Student: How can an antibody grip a mostly helical surface where leucines, a phenylalanine and a methionine lie among polar side chains? The target is a HEPN domain-containing protein from Nostocales.

Target sequence: MEDYQAAFMERHTDTETLNPIRKIGAMHFGGVTIECLLKAIICNTLPGVTSQNLRTHSYAELLKQHNKLKSKIDNFSEVRKWLDQVENPMGQHFIDMRYSGIEPDELNYKRWLHAYQSIKSWLLRQATQL

Starting Fv, with heavy (HC) and light (LC) chains each numbered sequentially: VH: QVQLQQSGPELVRPGVSVKISCKGSGYTLTNQYMHWVKQSHAESLEWIGVIDLDDGETNYNQKFKDKATMTVDISSSTAYLELARLTSEDSAIYYCARAQKLFNLMQYWGQGTLVTVSS VL: DIVMTQTPKFLLVSAGDKVTITCKASQSIQFFVTWYQQKPGQSPKLLIYYTSIRYAGVPDRFTGSGYGTDFTFTISTVQAEDLAVYFCQQLYEKPWTFGGGTKVEIK

Predicted complex (target, then binder):
Amino acid sequence: MEDYQAAFMERHTDTETLNPIRKIGAMHFGGVTIECLLKAIICNTLPGVTSQNLRTHSYAELLKQHNKLKSKIDNFSEVRKWLDQVENPMGQHFIDMRYSGIEPDELNYKRWLHAYQSIKSWLLRQATQL
Amino acid sequence: QVQLQQSGPELVRPGVSVKISCKGSGYTLTNQYMHWVKQSHAESLEWIGVIDLDDGETNYNQKFKDKATMTVDISSSTAYLELARLTSEDSAIYYCARAQKLFNLMQYWGQGTLVTVSS
Amino acid sequence: DIVMTQTPKFLLVSAGDKVTITCKASQSIQFFVTWYQQKPGQSPKLLIYYTSIRYAGVPDRFTGSGYGTDFTFTISTVQAEDLAVYFCQQLYEKPWTFGGGTKVEIK
């Protein structure tokens, strides 16, 4: 439980250190940051969910564990777009960005950064309301 | 809707101890922290420490480690702050503040307990 | 301990004015800044967390911004009921230190 919150804080630090200079790394770690935040929300708001149940990098698989949060995301198309773009930067999963040498252009990076910051803020707000 | 009710003002002599209570309205205190904060004057807030309301585990600001003892009675949803060997420097308003463990936001504050140490 | 240096200490303003309060951290705290309002005779009230996220029920005139060491809290058009002391607090590293407060008075 505390591990995912601590992991979120550390991966957020990594992302902000890399942004905007190391764009591939920022997209990779930004995706990991949101993964950790989702896991932290799930473990803190649902009794009986353990880290062993959450061994995935798929946001869709994580959201299957939390019907209320999934429903909120599914009902707001803009939030779903932010989440999808953070999970799949430049058309590939964020975990696979660690193998990428293809730099995003400035416009694509700015779009990703907006989605990352927006979903992060939205999830942090939901965490106080779940 | 959520309320934290603290015990009333204390007027005490130097050298004694006081024990301040903080009771949450409502039911379960799962996944919650209780923080304690000292306000010596209008522009001086100091974090005393935090207690885990599930298991009673504490973490103190080093400044207060020899002064303050935090405990919780889970069955009554009541947190306590005991202040030992009071001096005039301990005269202040003491607040409890409840936070969800997730992101540690002090969302709900008690009304404060005035402690006055008179010679 | 992380020192939060809050300025100004005092503001006397007219209703409708813009209020700007800053907090400077002695080391980077990323975005882990919280802002509180304490009206006379009341407990602190959470207004803004994580630099810029308004807590439920907080009016839009209250905003926050910043990253790293420099943070700003703004009241866009101050109202008479905003008379209070405002505090920042960092939640990055224990102990969770507060700024020294800013007293806002309305003419």

Tutor: Nonpolar patches generally call for a close fit, and buried polar groups need hydrogen-bond partners. All the structures and outcomes here are computed, and none is measured.

Student: Does HC F103I improve, impair or maintain binding?

Tutor: It likely impairs it. HC Phe103, in CDR-H3, rests against target Gln5, Phe8, Leu37, Leu124 and Ala127, and its backbone hydrogen-bonds to Gln5. The candidate has no reliable pose; isoleucine may be too small to span that patch.

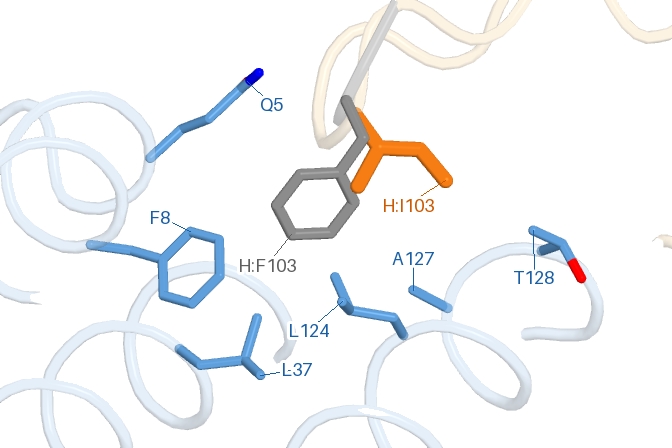
HC F103I near target Gln5, Phe8, Leu37 and Leu124, with the old side chain gray, the new one orange and target residues blue. These views use one predicted model apiece and draw its polar contacts as dashes; the text goes by what most predictions agree on, which may be fewer bonds.

Student: Which binds more strongly, HC L105F or the parent sequence, our best so far?

Tutor: The parent, by prediction. HC Leu105 only grazes target Thr128, and with phenylalanine the complex cannot be placed confidently. So faint a contact explains little, though the ring might crowd CDR-H3.

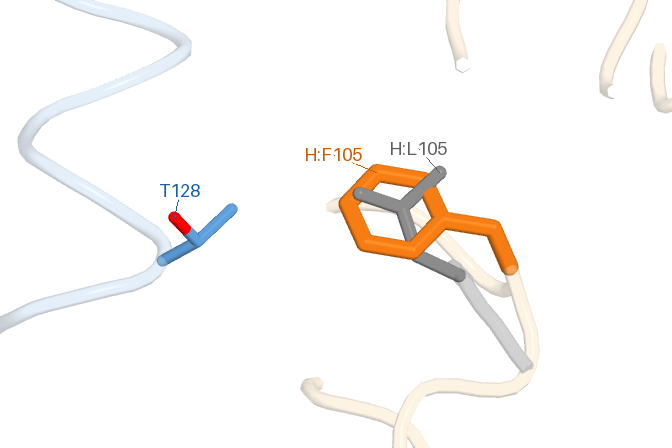
HC L105F beside target Thr128.

Student: Does LC F31T favour binding or disfavour it?

Tutor: The model disfavours it. LC Phe31, in CDR-L1, leans on target His12. Threonine leaves the pose uncertain, perhaps because it cannot offer histidine a broad, flat face.

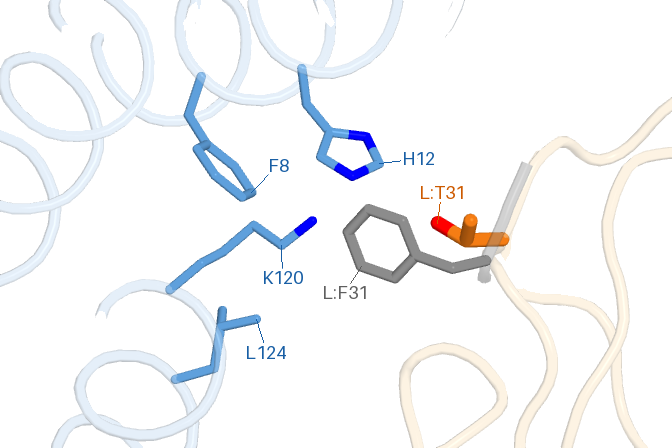
LC F31T with target Phe8, His12 and Leu124.

Student: Would binding be better or worse after HC N31G/L102V?

Tutor: Worse, the prediction suggests, with no dependable pose. HC Asn31, in CDR-H1, hydrogen-bonds to the backbone of target Asn44, while HC Leu102 covers Ala40, Ile41 and Asn44. Glycine removes the amide and valine shortens the reach; either could be responsible.

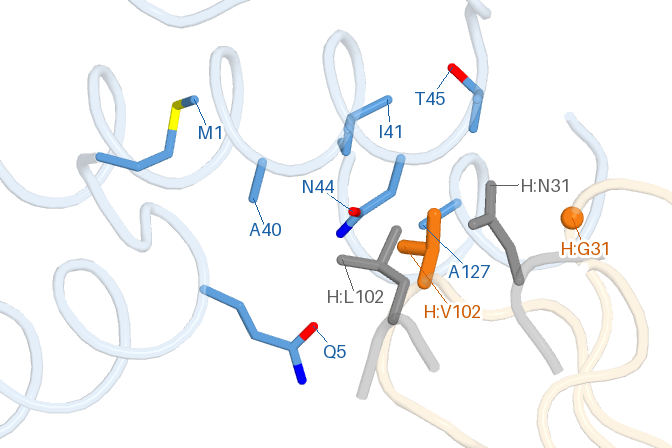
HC N31G/L102V near target Ala40, Ile41 and Asn44.

Student: How does HC L102Y stack up against the parent sequence?

Tutor: Behind it in predicted binding, and without a settled pose. A rigid, hydroxyl-bearing ring may not fit where leucine nestles against target Ala40 and Ile41.

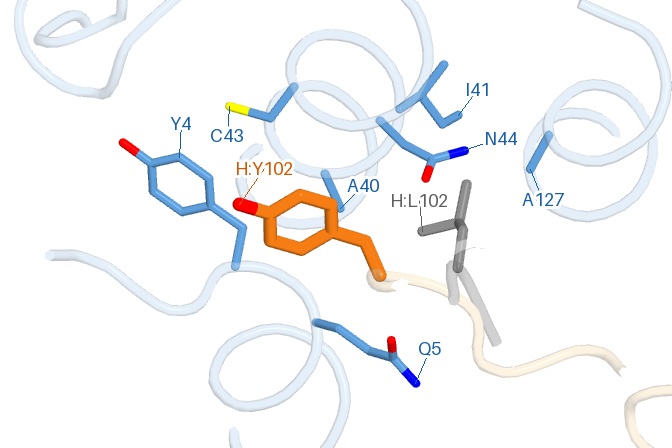
HC L102Y near target Ala40, Ile41 and Asn44.

Student: Is LC Y49W enhancing, neutral or detrimental for affinity?

Tutor: Strongly enhancing, as modelled, so it joins the parent sequence. At this framework position, tyrosine touches target Thr128; tryptophan also reaches Leu124, plausibly burying more nonpolar surface. HC Gln100 and Gln107 gain hydrogen bonds to the backbone of target Ala127 and Thr128, respectively. LC Gln30 trades target Thr13 for a bond to Glu10, and HC Phe103 loses Ala127.

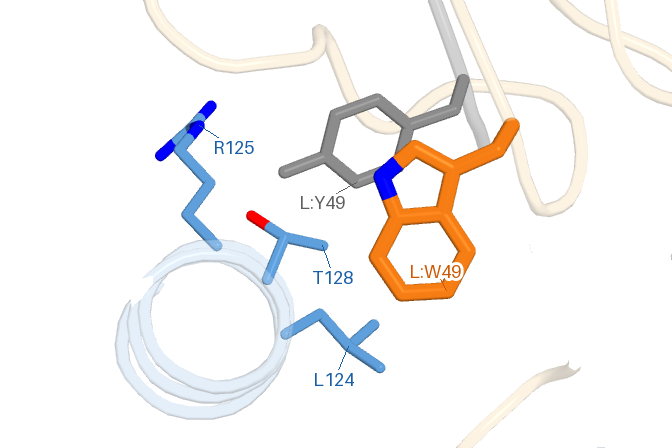
LC Y49W with target Leu124, Arg125 and Thr128.

Student: What is your estimate for LC R54Q?

Tutor: It likely improves binding, and we keep it. Both residues at this CDR-L2 position merely brush target Arg125, and LC Tyr50 loses target Met9, so contacts don't explain the gain. Removing a positive charge near Arg125 may ease repulsion.

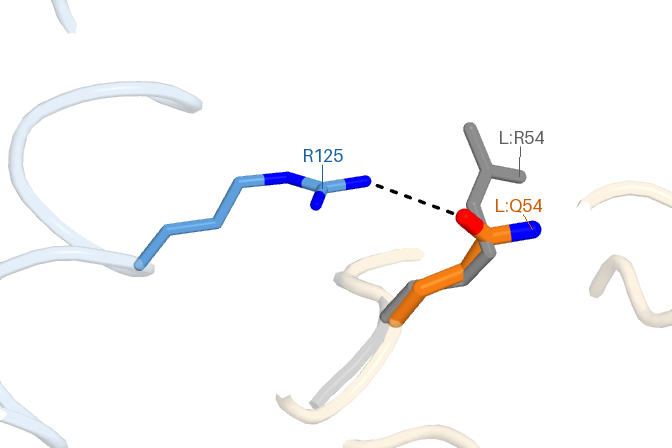
LC R54Q beside target Arg125.

Student: How does HC Q100K with LC F32L rank against the parent sequence?

Tutor: The candidate appears stronger in the model, and both replacements carry forward. HC Lys100 hydrogen-bonds to the backbone of target Thr128 and Leu130, where glutamine reaches Ala127. A long, cationic donor could suit carbonyls exposed at a helix end. LC Leu32 retains phenylalanine's contact with target Met9. Neither replacement can be credited alone.

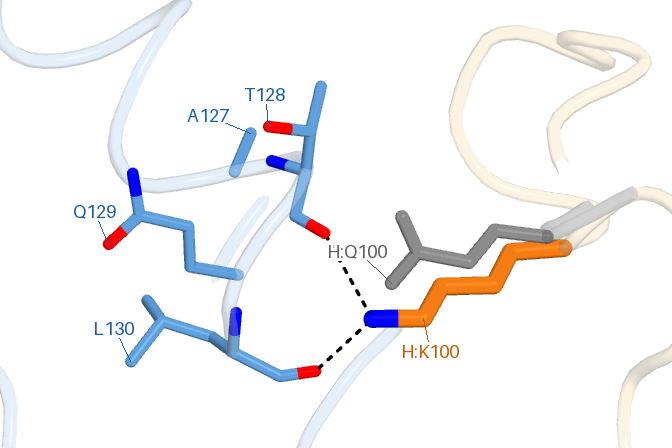
HC Q100K near target Ala127, Thr128 and Leu130.

Student: Is binding favoured by HC L102M with LC Q54V?

Tutor: It is heavily disfavoured in the prediction. HC Met102 keeps leucine's partners, target Ala40, Ile41, Asn44 and Ala127, and LC Val54 gains a backbone hydrogen bond to target Arg125. Yet HC Phe103 loses target Met9, LC Phe31 loses Glu16, and LC Tyr50 loses Phe8. The binder may sit differently, through either replacement.

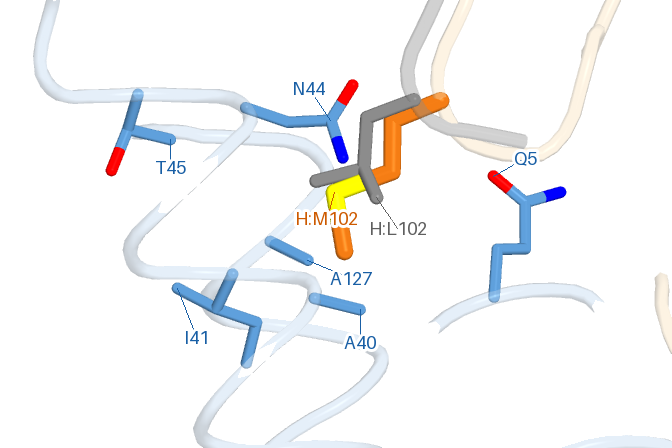
HC L102M near target Ala40, Ile41, Asn44 and Ala127.

Student: Better or worse after LC F31N/I53V?

Tutor: Much worse, by prediction, and no trustworthy pose emerges. In the parent, LC Phe31 covers target His12 and Glu16, and LC Ile53, in CDR-L2, lies across Ser121, Leu124 and Arg125. Both replacements shed nonpolar surface, but this pair cannot apportion the loss.

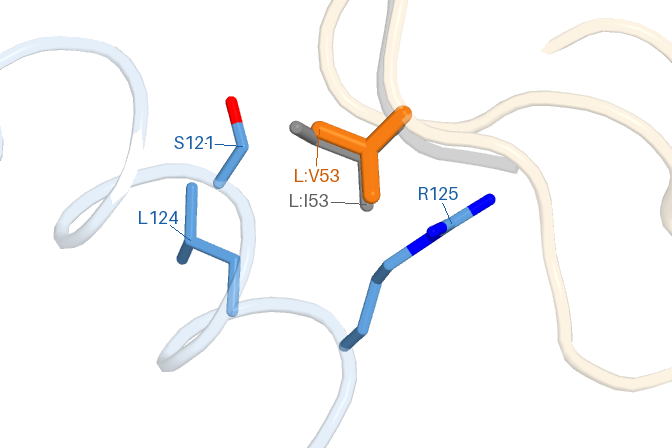
LC I53V, with the variant laid onto the earlier design's pose, near target Ser121, Leu124 and Arg125.

Student: Where does LC I53V alone stand?

Tutor: Far behind the parent in computed binding. Valine keeps target Leu124 and Arg125 but misses Ser121. HC Phe103 also loses target Phe8 and Met9, and LC Phe31 loses Glu16. Isoleucine's extra carbon may help seat the whole interface.

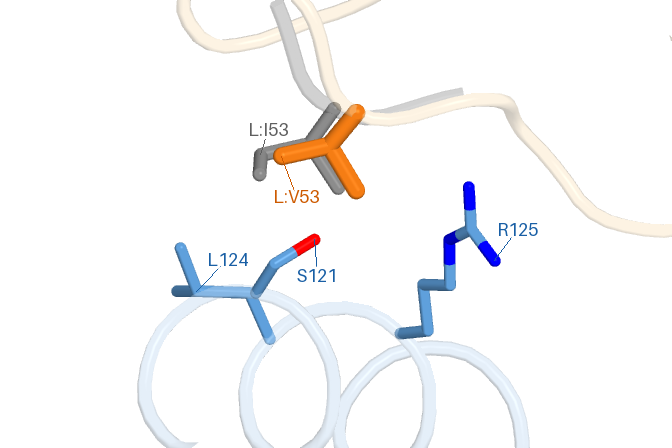
LC I53V with target Ser121, Leu124 and Arg125.

Student: How would you classify HC K101H?

Tutor: As highly detrimental to predicted affinity. HC Lys101, in CDR-H3, scarcely meets target Gln5, whereas histidine touches Thr45 and hydrogen-bonds to the Leu130 backbone. But HC Asn31 loses its bond to target Asn44, LC Tyr50 loses Phe8, and LC Phe31 exchanges Glu16 for Met9. The new contacts seem to cost more than they bring.

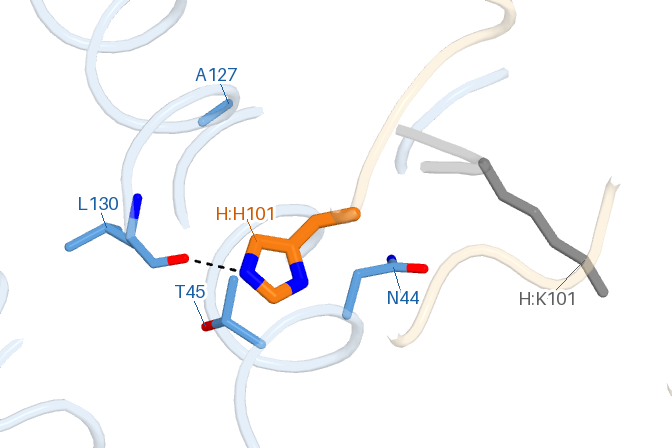
HC K101H, with the old binder laid onto the new pose, near target Asn44, Thr45 and Leu130.

Student: Does LC F31Y improve, impair or maintain binding?

Tutor: It likely maintains it, and the parent stays. Tyrosine still lies against target His12, though not Glu16. Considering threonine and asparagine too, an aromatic face on His12 seems to be what matters.

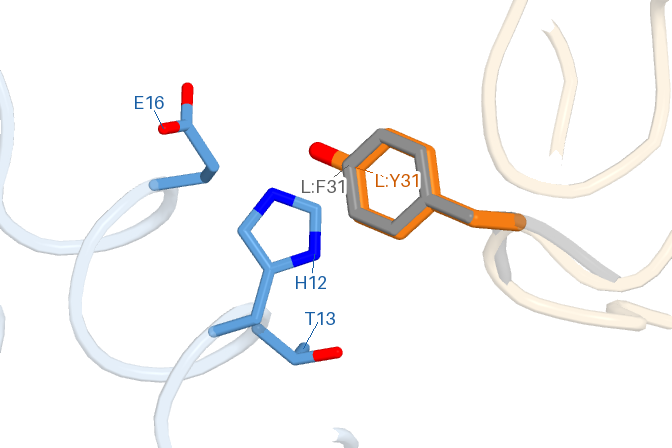
LC F31Y with target His12, Thr13 and Glu16.

Student: Which is stronger, HC N31T/L102F or the parent sequence?

Tutor: The parent is predicted to bind far more strongly. HC Thr31 makes no lasting contact, forfeiting the bond to target Asn44. HC Phe102 adds target Gln5 to leucine's partners, but neighbouring HC Phe103 loses Met9 and Leu37, and LC Phe31 loses Glu16. The missing bond, ring crowding or both could explain it.

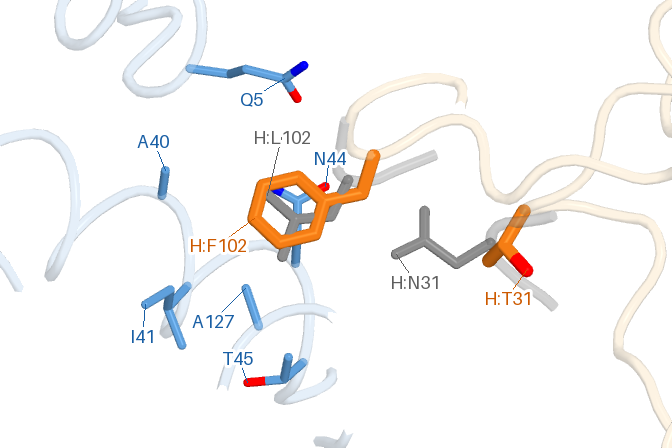
HC N31T/L102F near target Gln5, Ala40, Ile41 and Asn44.

Student: Which design is best overall?

Tutor: The one carrying HC Q100K and LC F32L/Y49W/R54Q. It has a confidently modelled interface and is predicted to bind far better than the start.

Its sequences are: VH: QVQLQQSGPELVRPGVSVKISCKGSGYTLTNQYMHWVKQSHAESLEWIGVIDLDDGETNYNQKFKDKATMTVDISSSTAYLELARLTSEDSAIYYCARAKKLFNLMQYWGQGTLVTVSS VL: DIVMTQTPKFLLVSAGDKVTITCKASQSIQFLVTWYQQKPGQSPKLLIWYTSIQYAGVPDRFTGSGYGTDFTFTISTVQAEDLAVYFCQQLYEKPWTFGGGTKVEIK

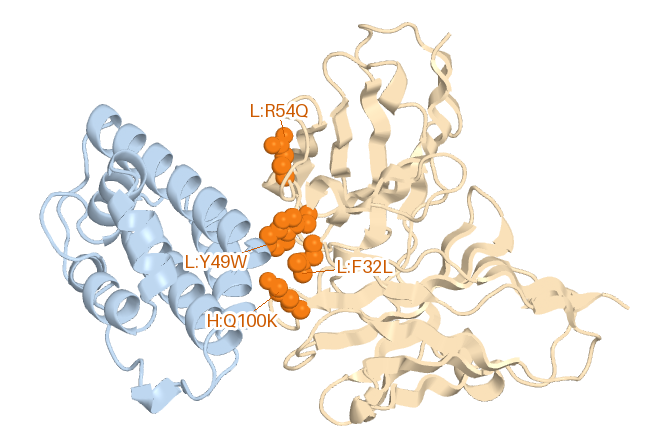
The whole final complex, with the target pale blue, the binder pale orange and side chains that differ from the start as orange spheres.

Student: So what does this target want from a binder?

Tutor: The predictions favour large and branched hydrophobic residues around target Leu124: HC Phe103, which also reaches Phe8, Met9 and Leu37, together with LC Trp49, Tyr50 and Ile53. They favour an aromatic at LC 31 against target His12, and leucine at HC 102 against Ala40 and Ile41, although only tyrosine is tested there alone. The target's backbone takes hydrogen bonds from HC Asn31 at Asn44, and from HC Lys100 and Gln107 near the end of the last helix. Near target Arg125, glutamine is preferred to arginine at LC 54.

They argue against shrinking HC Phe103, LC Phe31 or LC Ile53, against introducing rings at HC 101, 102 or 105, and against gaining a local contact at the expense of established ones.